Target, a cupin domain-containing protein from Chloroflexota: MTLRIIRADEGETVRRTGQPIFEGEVHGHALTGNDSQHIGASLVHFSPGGRTRMHRHTSEQFLFVVSGIGQVGDHDGASTISTGDAVVLPPNTDHWHGAGDTHSPMTHLTVMRTDSETTVL

Starting nanobody: QVQLQESGGGLVQPGGSLRLSCAASGFTIQRYAMGWFRQAPGKEREFVAASTNGGRKTNYADSVKGRFTISTDNAKNTVYLQMNSLNSGDTAVYYCAARVFFGFSASDPEWYDYWGQGTQVTVSS

Structure prediction before any mutation:
Amino acid sequence: MTLRIIRADEGETVRRTGQPIFEGEVHGHALTGNDSQHIGASLVHFSPGGRTRMHRHTSEQFLFVVSGIGQVGDHDGASTISTGDAVVLPPNTDHWHGAGDTHSPMTHLTVMRTDSETTVL
Amino acid sequence: QVQLQESGGGLVQPGGSLRLSCAASGFTIQRYAMGWFRQAPGKEREFVAASTNGGRKTNYADSVKGRFTISTDNAKNTVYLQMNSLNSGDTAVYYCAARVFFGFSASDPEWYDYWGQGTQVTVSS
Repeated sequence: MTLRIIRADEGETVRRTGQPIFEGEVHGHALTGNDSQHIGASLVHFSPGGRTRMHRHTSEQFLFVVSGIGQVGDHDGASTISTGDAVVLPPNTDHWHGAGDTHSPMTHLTVMRTDSETTVL
Repeated sequence: QVQLQESGGGLVQPGGSLRLSCAASGFTIQRYAMGWFRQAPGKEREFVAASTNGGRKTNYADSVKGRFTISTDNAKNTVYLQMNSLNSGDTAVYYCAARVFFGFSASDPEWYDYWGQGTQVTVSS
């Protein structure tokens, strides 16, 4: 198997605004596709006010803030995250994340297992 | 521009067979989850079949298992649905769809990012 370079201009940024998991303006850009057996990775771009709704995954989710200021939260509250921060979300744990009420856009990398399944609450 | 174009629909007798094609342009089908959905008049769009993990995983609705086969030809950038042993319950418009992001059910149409315009399949005696 030969290494695969996925170029920054490869693929499209997909408008995800209006999908059931999202509130506000959200765009996504897949970094991996079926060219990765086990790792699903993408960039998610949240405009100010944009966020996921409360949801859970069957696998761990890893987030890394590429730019901006955002939030990650659960039923008990939210924490601010900013460029360079990482978040580990345990499996089957209700959470949300995005730009939220920070008045800043936020872009994060998200990484999960390719066989992860998501439930939106 | 991502485009999906279905073809191969038509009129067929019960017990017959039909092969649907979905030609893709503007992206490489090998990279994404590909699915077939169908919608009969007055009903919600329902899942038929999906090909994920570069074709290493396939999923089928219970109503079509053993009768329908999803496959791909990566060189032609085309997804197929082979439909055998057709019955009147298979009459519908069939849609090809692509899901770009991992972490979502292959059977839920709300998670698919791109859709074709559909091809009519009619099973009548």

The site spans strands and loops. The binder's CDR1 and CDR2 meet the target's loop around Asn34, while CDR3 covers a patch around Val14 and Ala30 and reaches Pro20, Ile21 and Thr118. Numbering is sequential along each chain, not by an antibody scheme. All structures and outcomes here are computed predictions; nothing was measured.

## Step 1: All three CDRs

Q: With Arg31 to Lys, Gly54 to Ser, Phe102 to His and Trp111 to Tyr, is the binder predicted to bind more tightly?

A: Yes, more tightly, and all four edits carry forward. Lys31 adds a salt bridge to target Glu10. His102 and Tyr111 keep rings against the target while adding hydrogen bonds to its backbone, at Gly33 and Ile21 respectively. Ser54 only grazes the surface. The new polar pairings may explain the gain, but no edit can be credited alone.

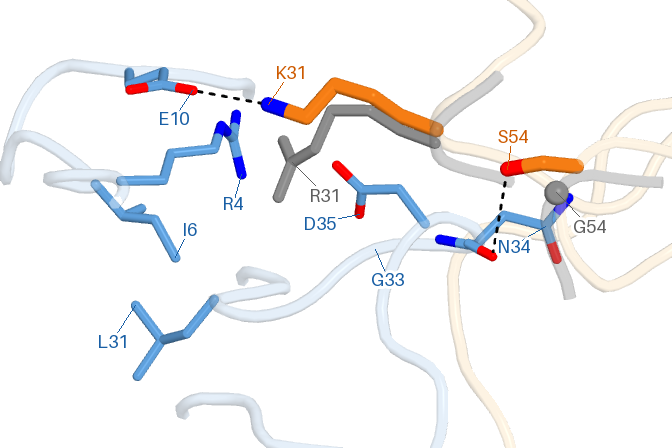
Arg31 to Lys and Gly54 to Ser near target Glu10 and Asn34, with old side chains gray, new ones orange and target residues blue. The close-ups each come from a single predicted structure, whose polar contacts are dashed; the text goes by what most predictions agree on, which may be fewer bonds.

## Step 2: Four ring side chains

Q: Is predicted binding gained or reduced with Tyr32 to Trp, Asn53 to Phe, Phe104 to His and Tyr111 to Phe?

A: Greatly reduced, and the complex cannot be modelled reliably. Tyr32 and Asn53 had hydrogen-bonded to target Asn34, and Phe104 and Tyr111 had rested against target Ile21. Any of these edits could be responsible.

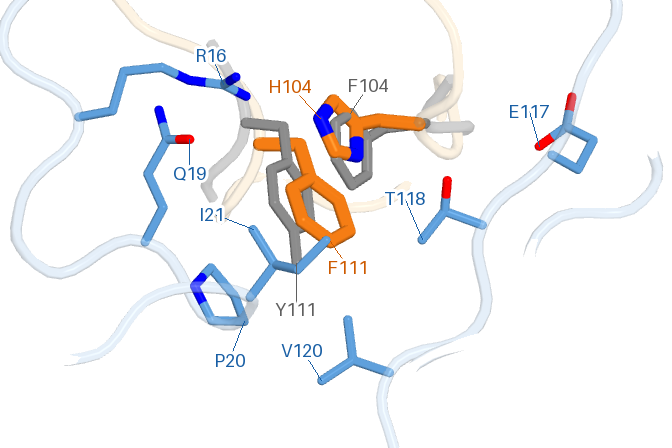
Tyr111 to Phe and Phe104 to His near target Ile21 and Thr118.

## Step 3: Positions 54 and 103

Q: Do Ser54 to Arg and Gly103 to Tyr hurt or help modelled binding?

A: They hurt badly, leaving no trustworthy placement. Gly103's backbone had hydrogen-bonded to target Thr118, a close approach that may leave no room for a ring.

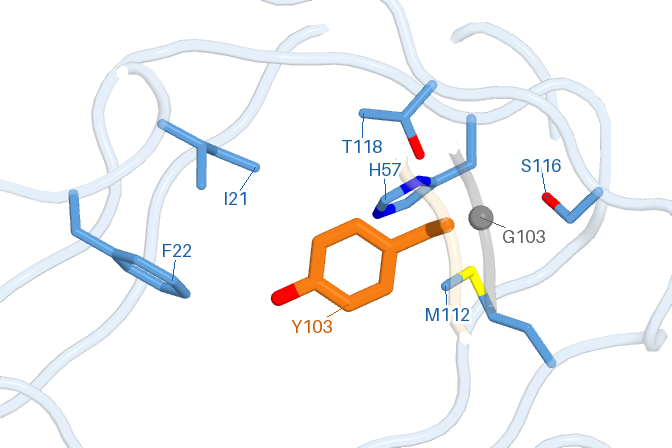
Gly103 to Tyr near target Met112, Ser116 and Thr118.

## Step 4: CDR1 and CDR3

Q: Are Lys31 to Gln, Gly103 to Ser, Asp113 to Glu and Tyr114 to Arg a predicted improvement on the best design so far?

A: No, a step backward. Glu113 and Arg114 form salt bridges with target Arg16 and Glu12, and Ser103 still bonds to target Thr118. But neutral Gln31 loses the bridge to target Glu10, the binder shifts, and Phe101 leaves target Val14, Gly28 and His29. The new charge pairs apparently cannot compensate.

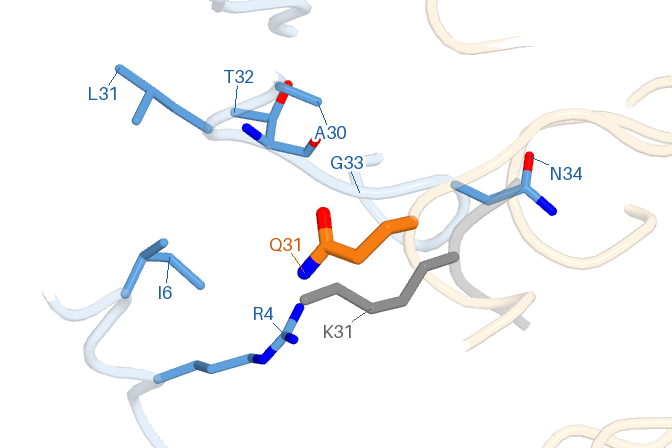
Lys31 to Gln near target Arg4, Gly33 and Asn34.

## Step 5: Two tyrosines

Q: How would predicted binding shift with Tyr32 to Lys and Tyr111 to Phe?

A: It would likely weaken sharply, and no dependable complex emerges. Phe lacks the hydroxyl that bonds Tyr111 to target Ile21's backbone, though losing the ring at 32 could matter as much.

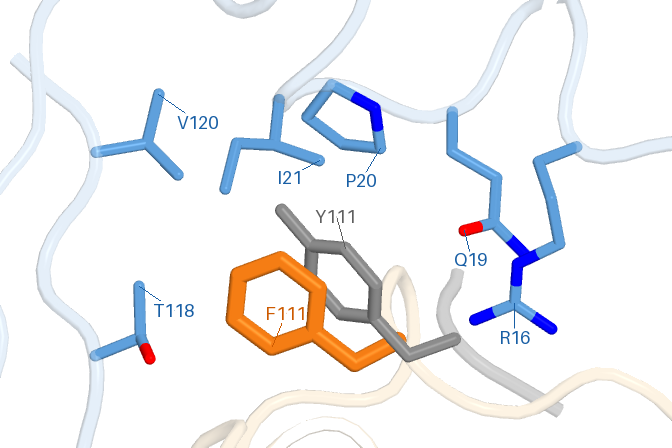
Tyr111 to Phe near target Gln19, Pro20 and Ile21.

## Step 6: Position 101

Q: Does Phe101 to Gln affect modelled binding?

A: It seems to: binding weakens. The ring had packed against target Val14, Arg16, Gly28, His29, Ala30 and Ser42, whereas Gln only brushes the surface. Binder Gly103 and Tyr111 each lose a hydrogen bond too, suggesting that this broad, nonpolar side chain helps seat CDR3.

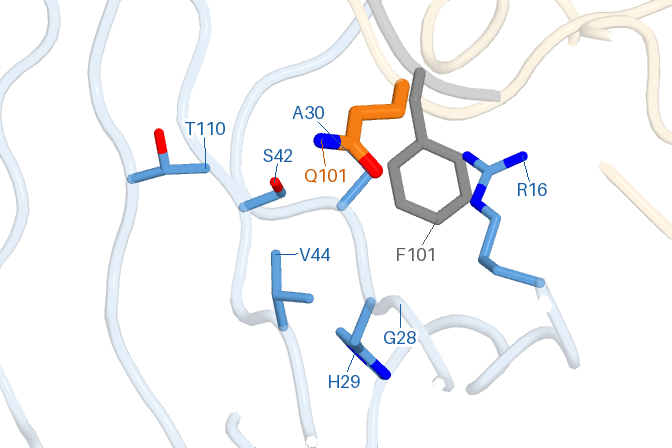
Phe101 to Gln near target Arg16, Ala30 and Ser42.

## Step 7: Positions 52 and 111

Q: With Thr52 to Asn and Tyr111 to Leu, is binding predicted to be tighter than in the best design so far?

A: No, far weaker, and the binder's placement is uncertain. Thr52 had hardly met the target, so suspicion falls on Leu111, which lacks both Tyr's flat ring and its hydroxyl.

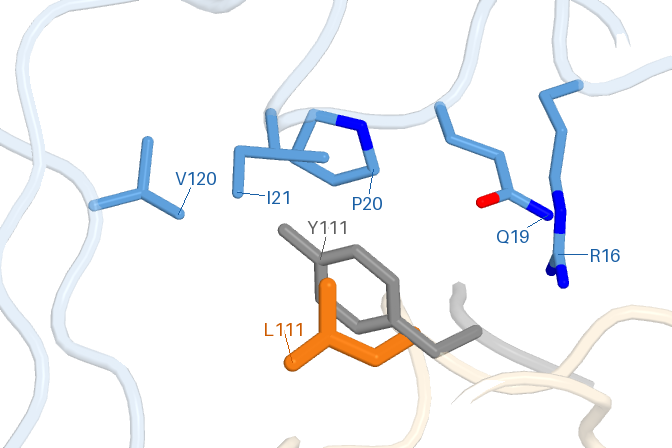
Tyr111 to Leu near target Pro20 and Ile21.

## Step 8: Positions 32 and 114

Q: Is predicted binding gained or reduced with Tyr32 to Glu and Tyr114 to Val?

A: Much reduced, with no credible binding arrangement. Tyr32 had bonded to target Asn34, and Tyr114 had covered target Val14, which a short Val may not reach.

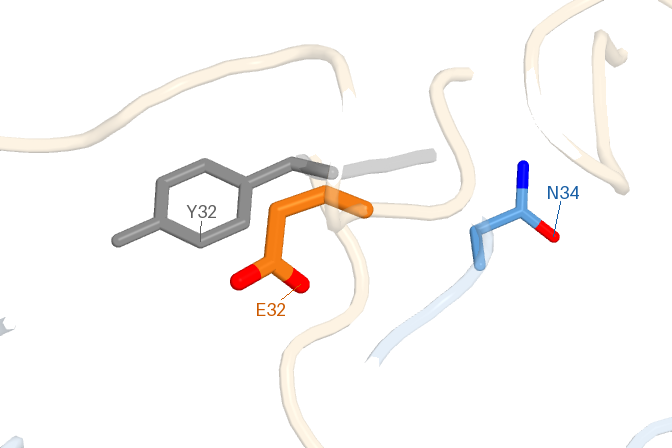
Tyr32 to Glu near target Asn34.

## Step 9: Charges and threonines

Q: Do Tyr32 to Arg, Arg56 to Thr, Ser105 to Thr and Tyr111 to Lys hurt or help modelled binding?

A: They hurt severely, and no reliable structure results. Arg56 and Ser105 had little target contact, so swapping the two interface tyrosines for flexible, charged side chains is the likelier cause.

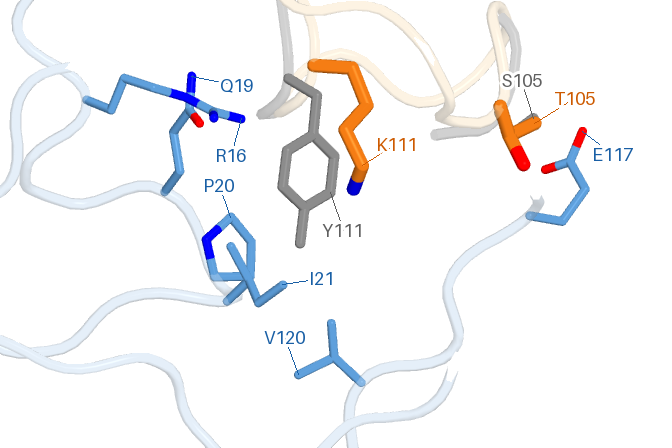
Tyr111 to Lys and Ser105 to Thr, overlaid on the earlier design's pose, with target Pro20, Ile21 and Glu117.

## Step 10: Positions 99 and 110

Q: Are Arg99 to Gln and Glu110 to Asp a predicted improvement on the best design so far?

A: Yes, an improvement, and both are kept. Position 99 has no lasting target contact either way, and Asp110 lies against target Pro20 as Glu did. The contacts don't explain this gain.

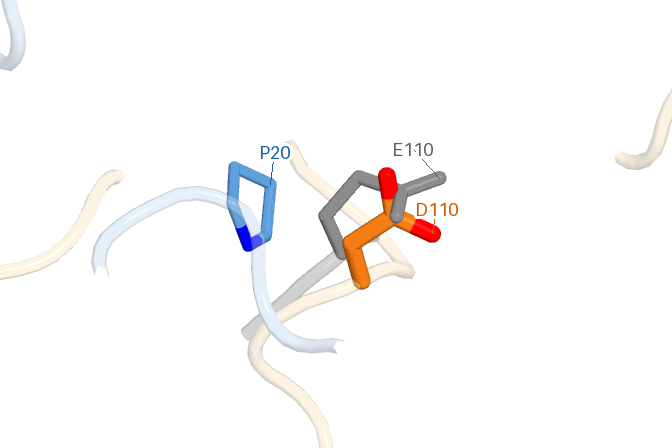
Glu110 to Asp beside target Pro20.

## Step 11: Along CDR3

Q: How would predicted binding shift with Phe101 to Ile, Gly103 to Arg, Phe104 to Tyr and Asp110 to Gly?

A: It would likely weaken greatly, with the binder no longer placed convincingly. Losing Phe101's ring and adding bulk at 103, against target Thr118, are both plausible causes.

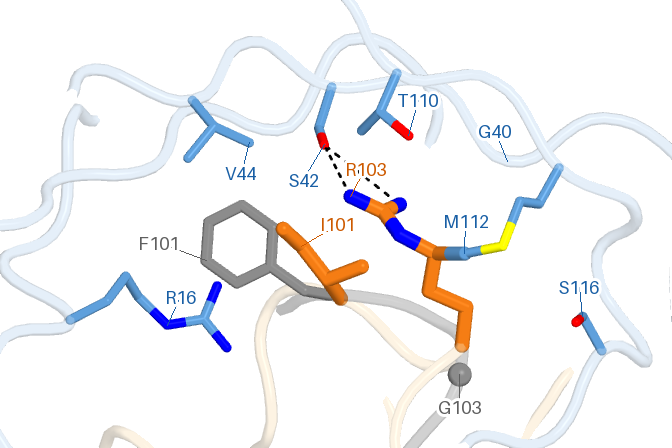
Gly103 to Arg and Phe101 to Ile near target Arg16, Ser42 and Met112.

## Step 12: Position 54

Q: Does Ser54 to Gly affect modelled binding?

A: It seems to: binding improves, so this return to the starting residue is kept. Ser54, which by now bonds to target Asn34's backbone, gives up that link, and Tyr32 loses its bond to Asn34 too. In exchange, binder Gln30 bonds to Asn34, Lys31 packs against target Gly33, and Gln1 bonds to target Glu12. Glycine's small size and flexibility may let neighbouring loops settle better.

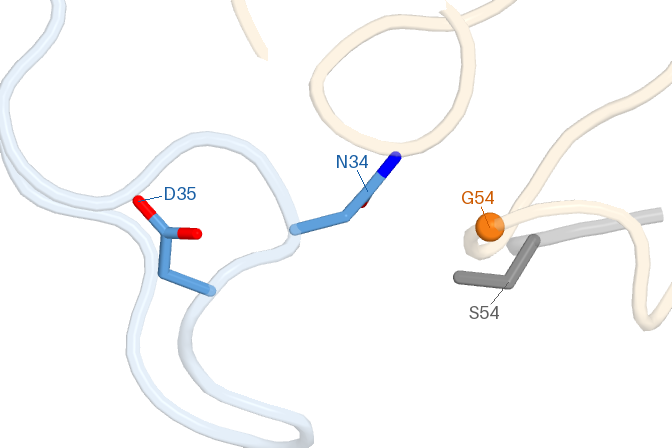
Ser54 to Gly near target Asn34 and Asp35.

## Step 13: Position 113

Q: With Asp113 to Phe, is binding predicted to be tighter than in the best design so far?

A: No, much weaker. Phe keeps Asp's contact with target Val14 and adds packing against Arg16 and Gln19, but cannot hydrogen-bond to Gln19. Binder Gln1 and Val2 also lose their bonds to target Glu12. This polar edge seems to suit a small hydrogen-bonding group.

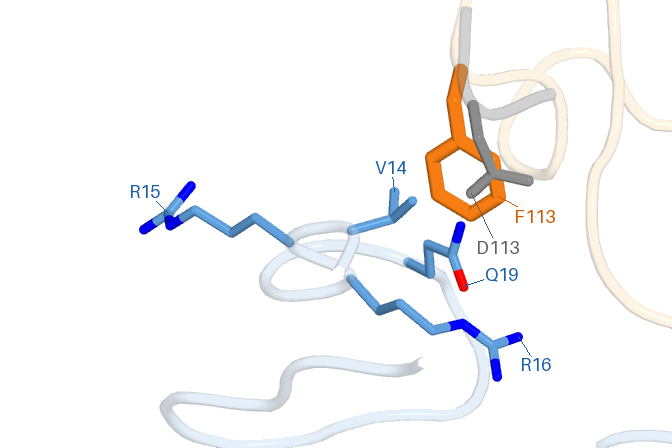
Asp113 to Phe near target Val14, Arg16 and Gln19.

## Step 14: Position 32

Q: Is predicted binding gained or reduced with Tyr32 to Arg?

A: Sharply reduced. Both side chains merely skim the target near Ala30, so direct contacts explain little. Binder Gln1 and Gln30 lose their bonds to target Glu12 and Asn34, hinting that Tyr32 supports the surrounding structure.

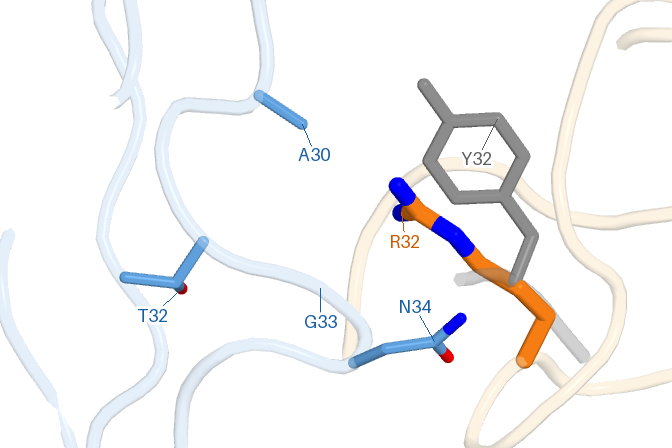
Tyr32 to Arg near target Ala30, Gly33 and Asn34.

## Step 15: Positions 31 and 102

Q: Do Lys31 to Tyr and His102 to Leu hurt or help modelled binding?

A: They hurt a great deal. Lys31 by now forms salt bridges with target Glu10 and Asp35, and Tyr loses both. Leu102 still touches target Thr114 but lacks His's bond to target Gly33's backbone. Packing appears a poor substitute for these polar links.

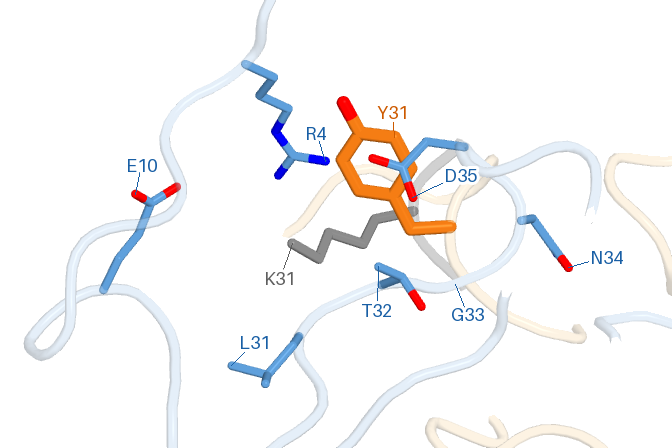
Lys31 to Tyr near target Arg4, Glu10 and Asp35.

## Step 16: Positions 110 and 111

Q: Are Asp110 to Glu and Tyr111 to Arg a predicted improvement on the best design so far?

A: No, a large step backward, without a reliable complex. Earlier designs accommodated Glu110, so the likelier problem is Arg111 replacing a ring against nonpolar target Pro20 and Ile21.

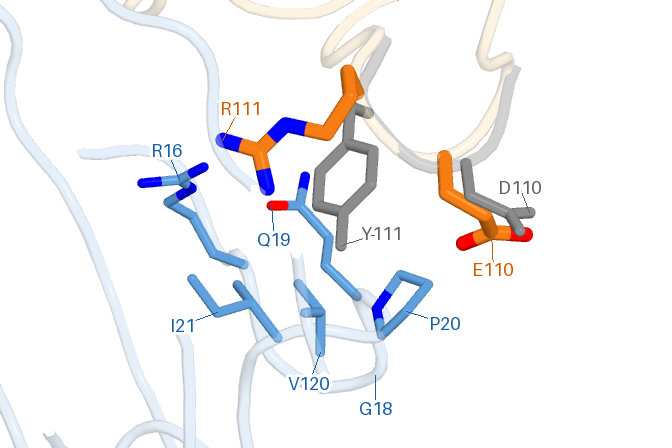
Tyr111 to Arg and Asp110 to Glu, overlaid on the earlier design's pose, with target Pro20 and Ile21.

## What this target wants

The best design overall comes from step 12: QVQLQESGGGLVQPGGSLRLSCAASGFTIQKYAMGWFRQAPGKEREFVAASTNGGRKTNYADSVKGRFTISTDNAKNTVYLQMNSLNSGDTAVYYCAAQVFHGFSASDPDYYDYWGQGTQVTVSS

It carries Arg31 to Lys, Arg99 to Gln, Phe102 to His, Glu110 to Asp and Trp111 to Tyr. It is predicted to bind far better than the start, with moderate confidence in the interface.

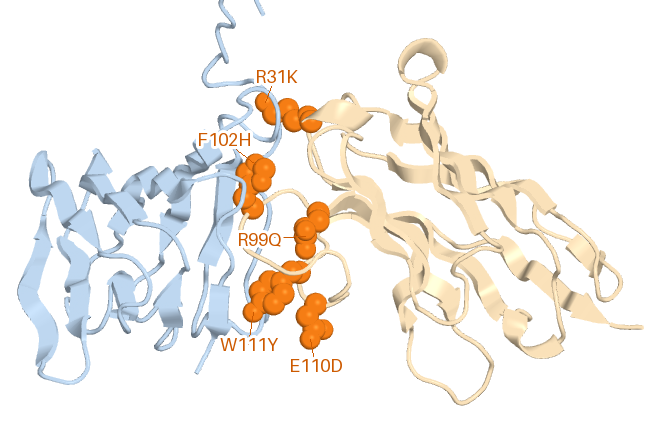
The final complex, with the target pale blue, the binder pale orange and side chains that differ from the start as orange spheres.

The predictions favor aromatic packing flanked by well-matched polar groups. Single edits support a broad ring at binder position 101 for the target's Val14 and Ala30 patch, Asp over Phe at 113 beside target Gln19, Tyr over Arg at 32, and Gly over Ser at 54.

Combined edits suggest, less firmly, Lys31 for target Glu10 and Asp35, His102 for the target's backbone at Gly33, Gly103 against target Thr118, and Tyr111 for both packing and hydrogen bonding at target Ile21. The models argue against replacing the tyrosines at 32 and 111, adding bulk at 103, or trading polar links for nonpolar contact.